The target is the bacterial Killer protein: MIKSFKHKGLRKFFETGSVSGIQPGHKQKLRIRLIALDTATCIEDMNTPGWRLHSLKGDRQGLWAIDVNRNWRIVFEFKDGNAYIVDYEDYH

The starting antibody Fv, numbered sequentially along each chain, is: VH: QVQLVQSGAEVKKPGASVKVSCKASGYTITDYLLHWVRQAPGQGLEWMGRIEPENGETKYAPRLQDRVTMTRDTSTSTVYMELSSLRSEDTAVYYCARSDRFVLGYWGQGTTVTVSS VL: DVVMTQSPLSLPVTLGQPASISCKSSQSLLFENGETFYNWFQQRPGQSPRRLIYWDSRLDSGVPDRFSGSGSGTDFTLKISRVEAEDVGVYYCMQDFQDPPTFGQGTRLEIK

Predicted starting complex, target first:
């Protein structure tokens, strides 16, 4: 289950369906990734082809990332079937 | 707790308009999408549209888009649905419903609109 | 639009017996990760609809665990393991992945 968000717009989208805090063109991709993350019981449940699940390094060690598209990703901590500090960022 | 309280029953003649209100309490109205769903007597549920109360943006069912208008008044925590050019087929119970985790989670009590000559 | 088709439309059941309601979508509701999105609502006599199940099989708060949802792609099922008197009402499946959101025509559950 998702227990916390870092990104307020992503939290609003997940809880309410409002796209005002996200890029509207990402709506479908964010929706499926968030539902999958809330449903996941282990990190391997997020290993969908094309999502490029990987762990982050250095100052961000302990975090996971999946792609939304070529430029955007969801970043999260995953522990004991729960997701924390879920964030949504432009990376490049 | 979350509550959606709708305006009372209406009786209208064909060709008139009706405006149904939905007053929200127990949460901040601008945070959540609000939907309207209707149910004709003895029939199933039909989605009419939704409004984002923060900015007033709407999406309407294609069958109704020429006749339905959804508005809000954030100062009174109220959303409105107006249906014009009423026909006997518009006789129904009209529900407002708030989204929760992408799905209609909380429903108003319903407003009966009767369209008769 | 995605058409949601329920069967049966009328379901008389003896108290304490199981009940099963089918829903079929006109298009696959399957996402790229193998998940399917559909929901179930209950409408008791004289009441507003109530969310029972969302995102395939997630029980809403306060819904008894004798209710369950399952399905894939185009075929979905609501099950009640032991029908109680309070379960009388109409049950709707619903998809909200593609606009416009659409409901099945409803299944009336009655105690015989």
């Amino acid at each position: 289950m998702i227990k916390s968000f870092k990104h307020k717009g992503l939290r609003k989208f997940f809880e309410t369906g409002s796209v005002s805090g996200i890029q509207p063109g990402h709506k479908q991709k964010l929706r499926i990734r968030l539902i999958a993350l809330d449903t996941a019981t282990c990190i391997e449940d997020m290993n969908t082809p094309g999502w490029r699940l990987h762990s982050l390094k250095g100052d961000r060690q302990g975090l996971w990332a999946i792609d939304v598209n070529r430029n955007w990703r969801i970043v999260f901590e995953f522990k004991d079937g729960n997701a924390y500090i879920v964030d949504y960022e432009d990376y490049h | 707790q979350v509550q959606l309280v709708q305006s009372g029953a209406e009786v209208k003649k064909p060709g008139a308009s009706v405006k149904v209100s939905c007053k929200a309490s127990g949460y901040t109205i601008t945070d959540y999408l609000l939907h309207w769903v209707r149910q004709a007597p003895g029939q199933g549920l039909e989605w009419m549209g939704r409004i984002e109360p923060e900015n007033g943006e709407t999406k309407y069912a294609p069958r109704l888009q020429d006749r339905v208008t959804m508005t809000r008044d954030t100062s009174t925590s109220t959303v409105y649905m107006e249906l014009s050019s009423l026909r006997s087929e518009d006789t129904a119970v009209y529900y407002c419903a708030r989204s929760d985790r992408f799905v209609l989670g909380y429903w108003g009590q319903g407003t009966t609109v009767t369209v008769s000559s | 639009d995605v058409v949601m088709t329920q069967s049966p439309l009328s379901l008389p059941v003896t108290l304490g017996q199981p009940a099963s309601i089918s829903c079929k979508s006109s298009q696959s509701l399957l996402f790229e990760n193998g998940e399917t999105f559909y929901n179930w609502f209950q409408q008791r006599p004289g009441q507003s609809p109530r969310r029972l199940i969302y995102w395939d099989s997630r029980l809403d708060s306060g819904v008894p665990d004798r209710f369950s949802g399952s399905g894939s792609g185009t075929d979905f099922t609501l099950k009640i393991s032991r029908v109680e008197a309070e379960d009388v009402g109409v049950y709707y499946c619903m998809q909200d992945f593609q606009d416009p959101p659409t409901f099945g025509q409803g299944t009336r559950l009655e105690i015989k």

Every structure and outcome here is a computed prediction, with nothing measured in a lab.

The first mutant carries light W55→R in CDR-L2, where the tryptophan lies against target F14, I35 and D38. The edit is predicted to weaken binding greatly, and the starting design remains the running best. The mutant cannot be placed reliably on the target, so its contacts are unknown. Arginine might seem a natural partner for target D38, but it probably cannot replace a broad ring over the hydrophobic residues nearby.

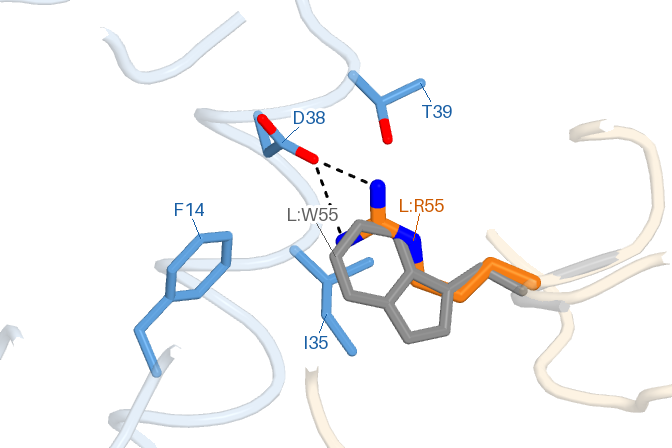
Light W55→R is shown beside target F14, I35, D38 and T39, with the old side chain gray, the new one orange and target residues blue. In every panel, a dashed line is a polar contact in that particular model; the text goes by what most predictions agree on, which may be fewer bonds.

Light W55→V puts a small hydrophobic side chain in place of that same ring over target F14, I35 and D38. This variant is predicted to be a weaker binder than the running best. Valine reaches only target I35, and the antibody shifts, rearranging contacts on both chains. Together, the two substitutions suggest that this site needs breadth as well as hydrophobicity.

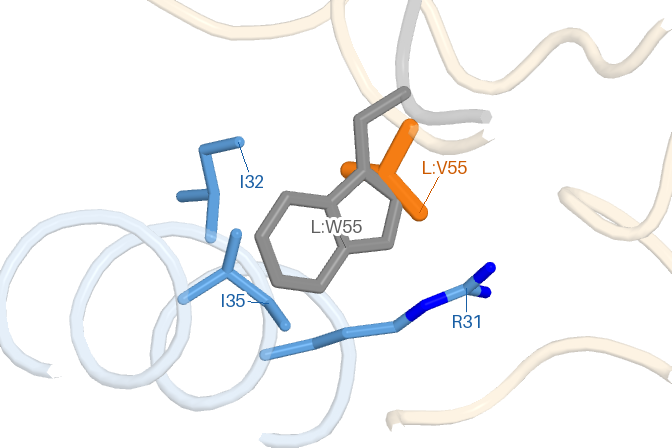
Light W55→V is shown near target R31, I32 and I35, with the old binder superimposed on the new pose.

Heavy F102→L changes a CDR-H3 residue nestled among target F13, F14, G17, R31 and I35. Modelled engagement of the target persists essentially unchanged, and the edit is not kept. Leucine retains all these neighbors except G17, so a sizeable hydrophobic group seems sufficient here even without a ring.

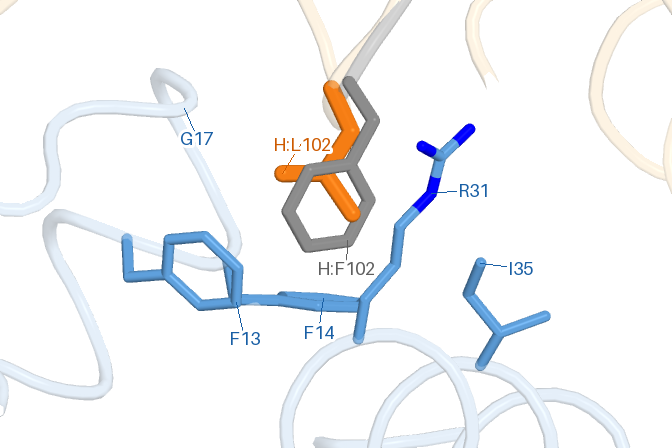
Heavy F102→L is shown among target F13, F14, G17, R31 and I35.

Light F31→Q replaces a CDR-L1 ring resting on target I32 with a polar amide. The edit greatly improves predicted binding, and this mutant becomes the running best. Glutamine still rests on target I32 and nothing changes elsewhere, so the contacts do not explain the gain. Possibly the bulky ring fits this spot poorly.

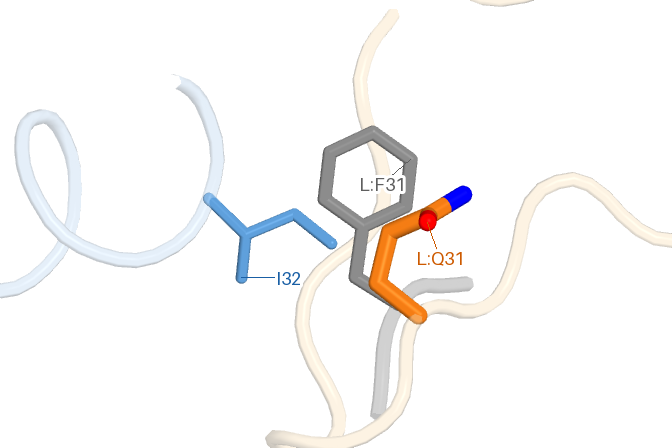
Light F31→Q is shown next to target I32.

On this new background, light D96→N removes a charge from CDR-L3, where aspartate holds target R31 through a salt bridge and a backbone hydrogen bond. The variant is computed to bind more weakly than the running best and is dropped. The hydrogen bond survives, but the salt bridge goes. Among other rearrangements, light F37 leaves target I35 and light W55 leaves target F14, so the cost may not come from charge alone.

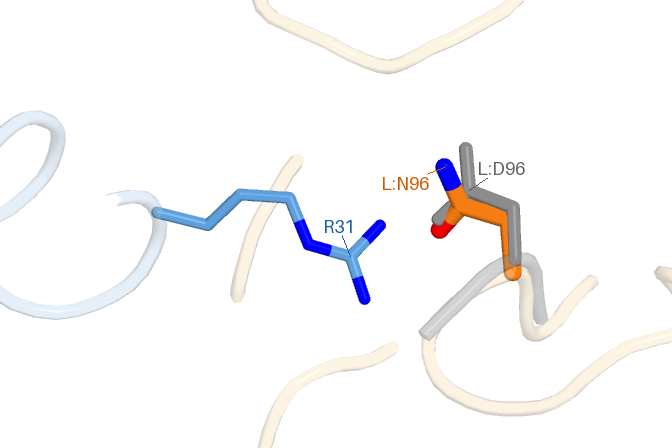
Light D96→N is shown with target R31.

Light Q31→V exchanges the glutamine touching target I32 for a short, branched side chain. Predicted engagement stays about level, and glutamine is retained. Valine touches the same isoleucine. Since polar and nonpolar replacements do equally well, the earlier gain probably owes more to removing phenylalanine than to adding an amide.

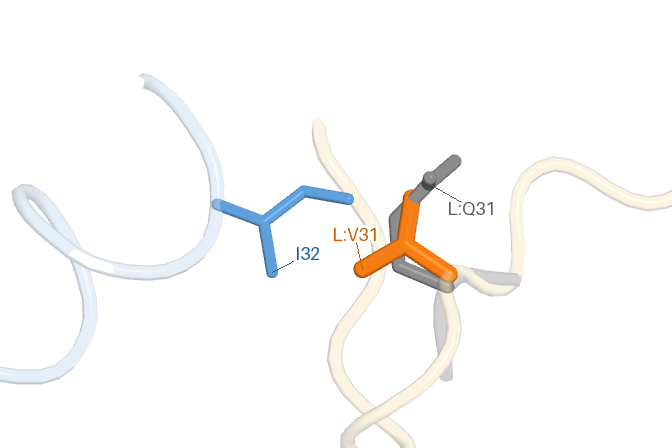
Light Q31→V is shown against target I32.

Light N33→D places a negative charge in CDR-L1, where asparagine leans on target T48 and W51. The edit weakens binding in the prediction. Aspartate forms a salt bridge with target R33 and a hydrogen bond to target W51, but neighboring light E32 loses its own bridge to that arginine and its packing against the tryptophan. The adjacent acids likely compete for one partner, so the new salt bridge merely displaces an existing one.

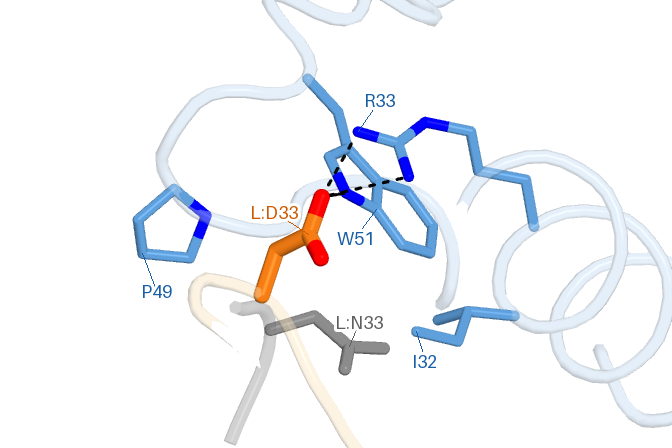
Light N33→D is shown near target I32, R33, P49 and W51, with the old binder overlaid on the new pose.

Heavy S99→E lengthens and charges a CDR-H3 residue that hydrogen-bonds to the backbone of target T16. This variant is a stronger predicted binder than the running best and takes its place. Glutamate itself only grazes target E15, T16 and G17. However, heavy L33 gains a main-chain hydrogen bond with target T16 and heavy R101 settles against target F14, while heavy F102 leaves target G17. The benefit may therefore be indirect, arising from how the loops sit.

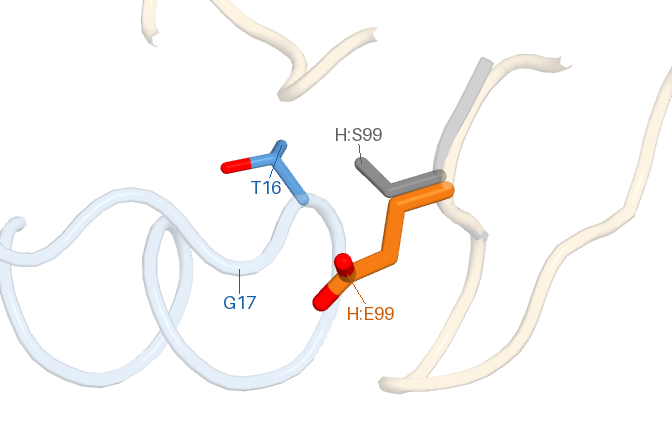
Heavy S99→E is shown beside target T16 and G17.

With light Q31 and heavy E99 in place, heavy F102→W enlarges the ring lodged among target F13, F14, R31 and I35. Modelled engagement wanes. Tryptophan keeps those neighbors, reaches target L34 and hydrogen-bonds to the backbone of target F13, but heavy R101 loses its main-chain bond with target E15. A pocket that accepts phenylalanine or leucine may hold tryptophan only by disturbing the loop.

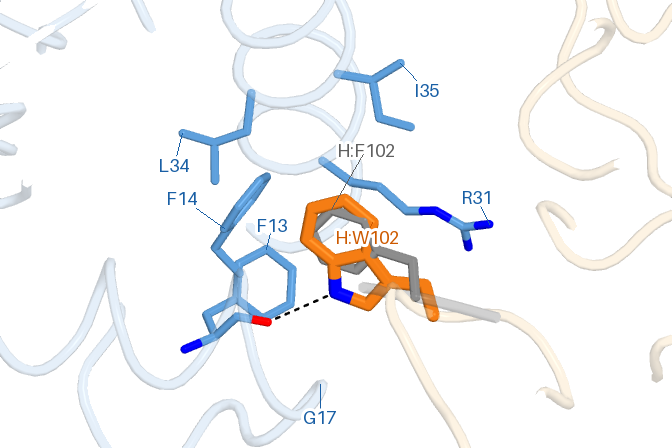
Heavy F102→W is shown among target F13, F14, G17, R31, L34 and I35.

Light R58→N alters the CDR-L2 arginine that forms a salt bridge with target D38. The edit is expected to weaken binding. Asparagine only brushes target T39, and heavy L33 loses contact with target S18. The shorter, neutral side chain presumably lacks both the reach and the charge to pair with the aspartate.

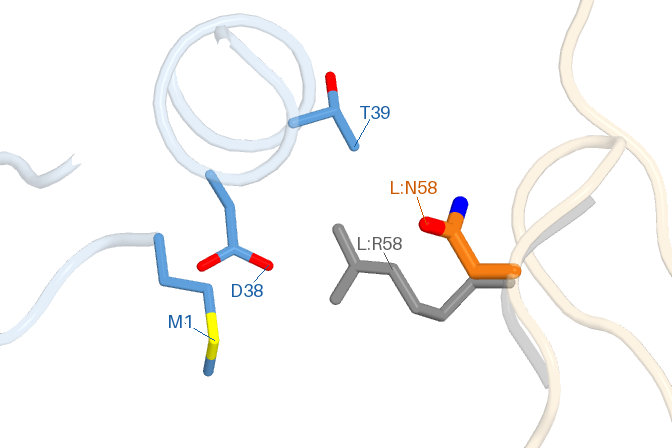
Light R58→N is shown near target M1, D38 and T39.

Heavy D100→P puts proline at a CDR-H3 position that has only glancing contact with target E15. The variant is predicted to be a far weaker binder than the running best. Proline makes equally little contact, and although heavy R101 gains a salt bridge with target E15, heavy L33 loses its main-chain bond with target T16 and its packing against target S18. Proline restricts the backbone and lacks an amide hydrogen, so it may upset a loop shape on which other residues depend.

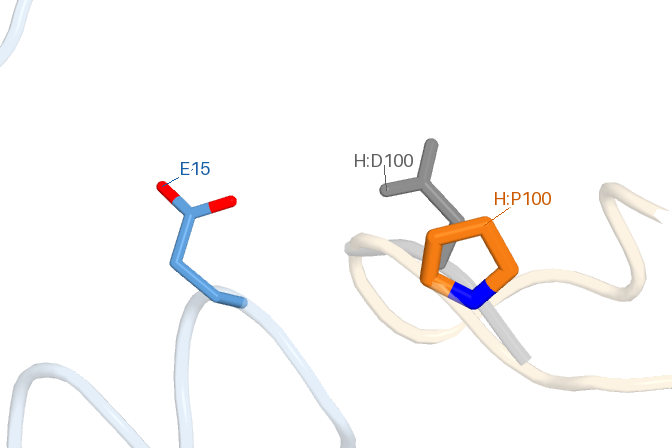
Heavy D100→P is shown next to target E15.

Light N33→L offers a hydrophobic side chain where asparagine meets target T48 and W51. Computed engagement declines. Leucine lies against target P49 instead, light E32 no longer packs against target W51, and heavy R101 loses its main-chain bond with target E15. Given the aspartate result too, a small, neutral, polar residue seems to support this part of CDR-L1 best.

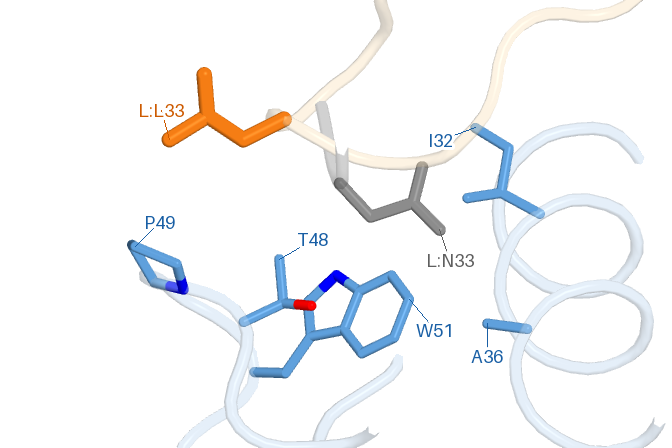
Light N33→L is shown near target I32, A36, T48, P49 and W51.

Heavy D31→N neutralizes a CDR-H1 residue whose backbone hydrogen-bonds to target T16. The edit has no appreciable effect on predicted binding and is not carried forward. Asparagine makes the same bond, which plausibly explains the tolerance, since a backbone contact need not depend on side-chain charge.

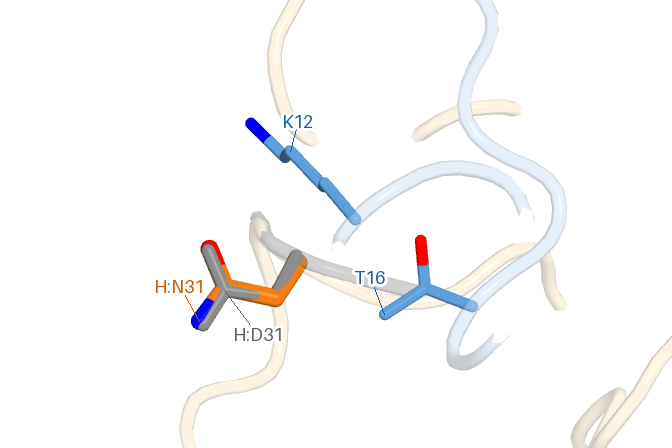
Heavy D31→N is shown with target K12 and T16.

Heavy R101→H changes the CDR-H3 residue that lies against target F14 and shares a main-chain hydrogen bond with target E15. This variant is modelled as a stronger binder than the running best and replaces it. Histidine preserves both interactions and also packs against target E15. Its compact ring may fit this surface more snugly than a long, flexible arginine.

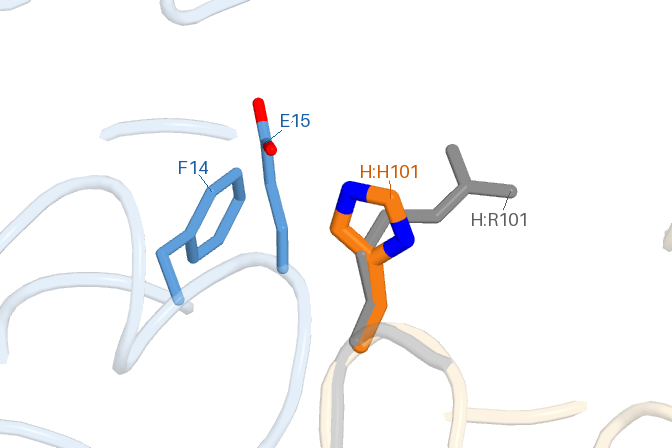
Heavy R101→H is shown beside target F14 and E15.

Light F97→L trims a CDR-L3 residue that touches target R31 and I32 and makes a backbone hydrogen bond to target Q28. Predicted engagement holds roughly steady, and phenylalanine stays. Leucine gives up those interactions and only skims target Q28, suggesting that they contribute little.

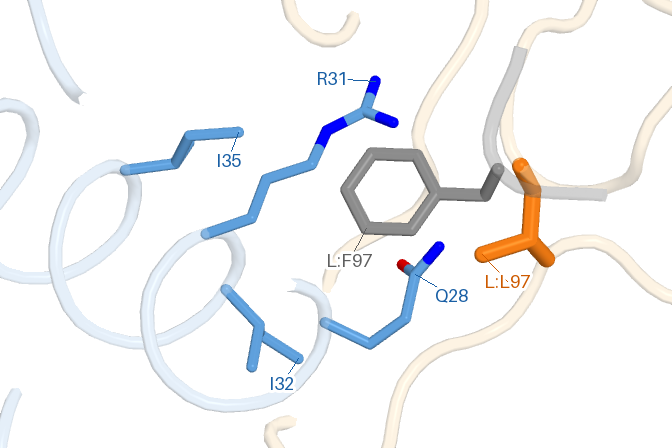
Light F97→L is shown near target Q28, R31, I32 and I35.

Light D96→N returns, now alongside heavy E99 and H101, with the aspartate again holding target R31 by a salt bridge and a backbone hydrogen bond. The edit leaves predicted binding about the same and is not adopted. As before, the bridge goes and the hydrogen bond remains, but now light F97 gains a backbone hydrogen bond to target R31 and nothing is lost elsewhere. That may explain why an edit that was costly on the earlier background is tolerated here.

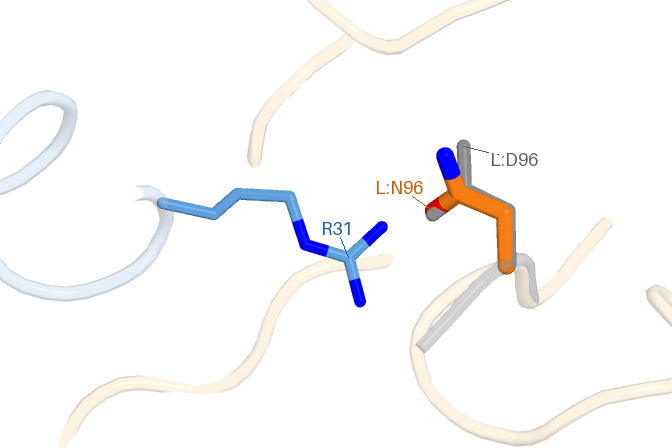
Light D96→N is shown beside target R31.

The best design overall combines light F31→Q, heavy S99→E and heavy R101→H, and is predicted to bind far better than the start: VH: QVQLVQSGAEVKKPGASVKVSCKASGYTITDYLLHWVRQAPGQGLEWMGRIEPENGETKYAPRLQDRVTMTRDTSTSTVYMELSSLRSEDTAVYYCAREDHFVLGYWGQGTTVTVSS VL: DVVMTQSPLSLPVTLGQPASISCKSSQSLLQENGETFYNWFQQRPGQSPRRLIYWDSRLDSGVPDRFSGSGSGTDFTLKISRVEAEDVGVYYCMQDFQDPPTFGQGTRLEIK

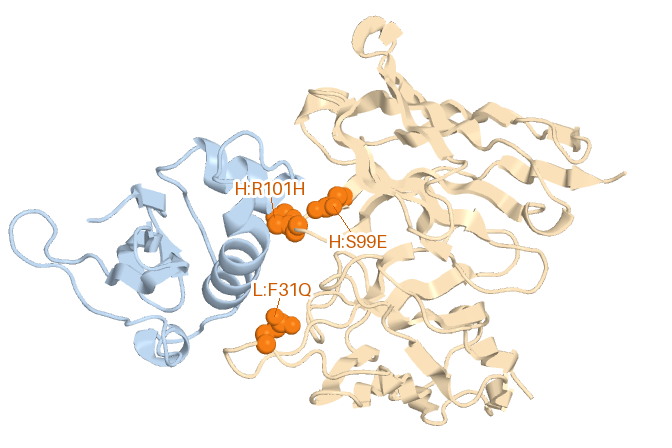
The whole final complex is shown with the target pale blue, the binder pale orange and the side chains that differ from the start as orange spheres.

Against this target, the predictions favor well-fitted hydrophobic cover for the helical surface around target F13, F14 and I35. Light position 55 does best with its broad tryptophan, while heavy position 102 takes phenylalanine or leucine. Beside this core, the favored charge pairs are light R58 with target D38 and, depending on the background, light D96 with target R31. A neutral asparagine at light position 33 appears to leave light E32 free to engage target R33 and W51.

Along target F14 to S18, the predictions favor histidine at heavy position 101 and glutamate at heavy position 99, with the main-chain bonds from heavy L33 and H101 intact. Light position 31 prefers glutamine or valine to phenylalanine, whereas heavy position 31 and light position 97 tolerate the conservative edits tried. The changes to avoid, by these predictions, are a small or charged replacement for light W55, tryptophan at heavy 102, proline at heavy 100, a short neutral residue at light 58, and an acidic or hydrophobic one at light 33.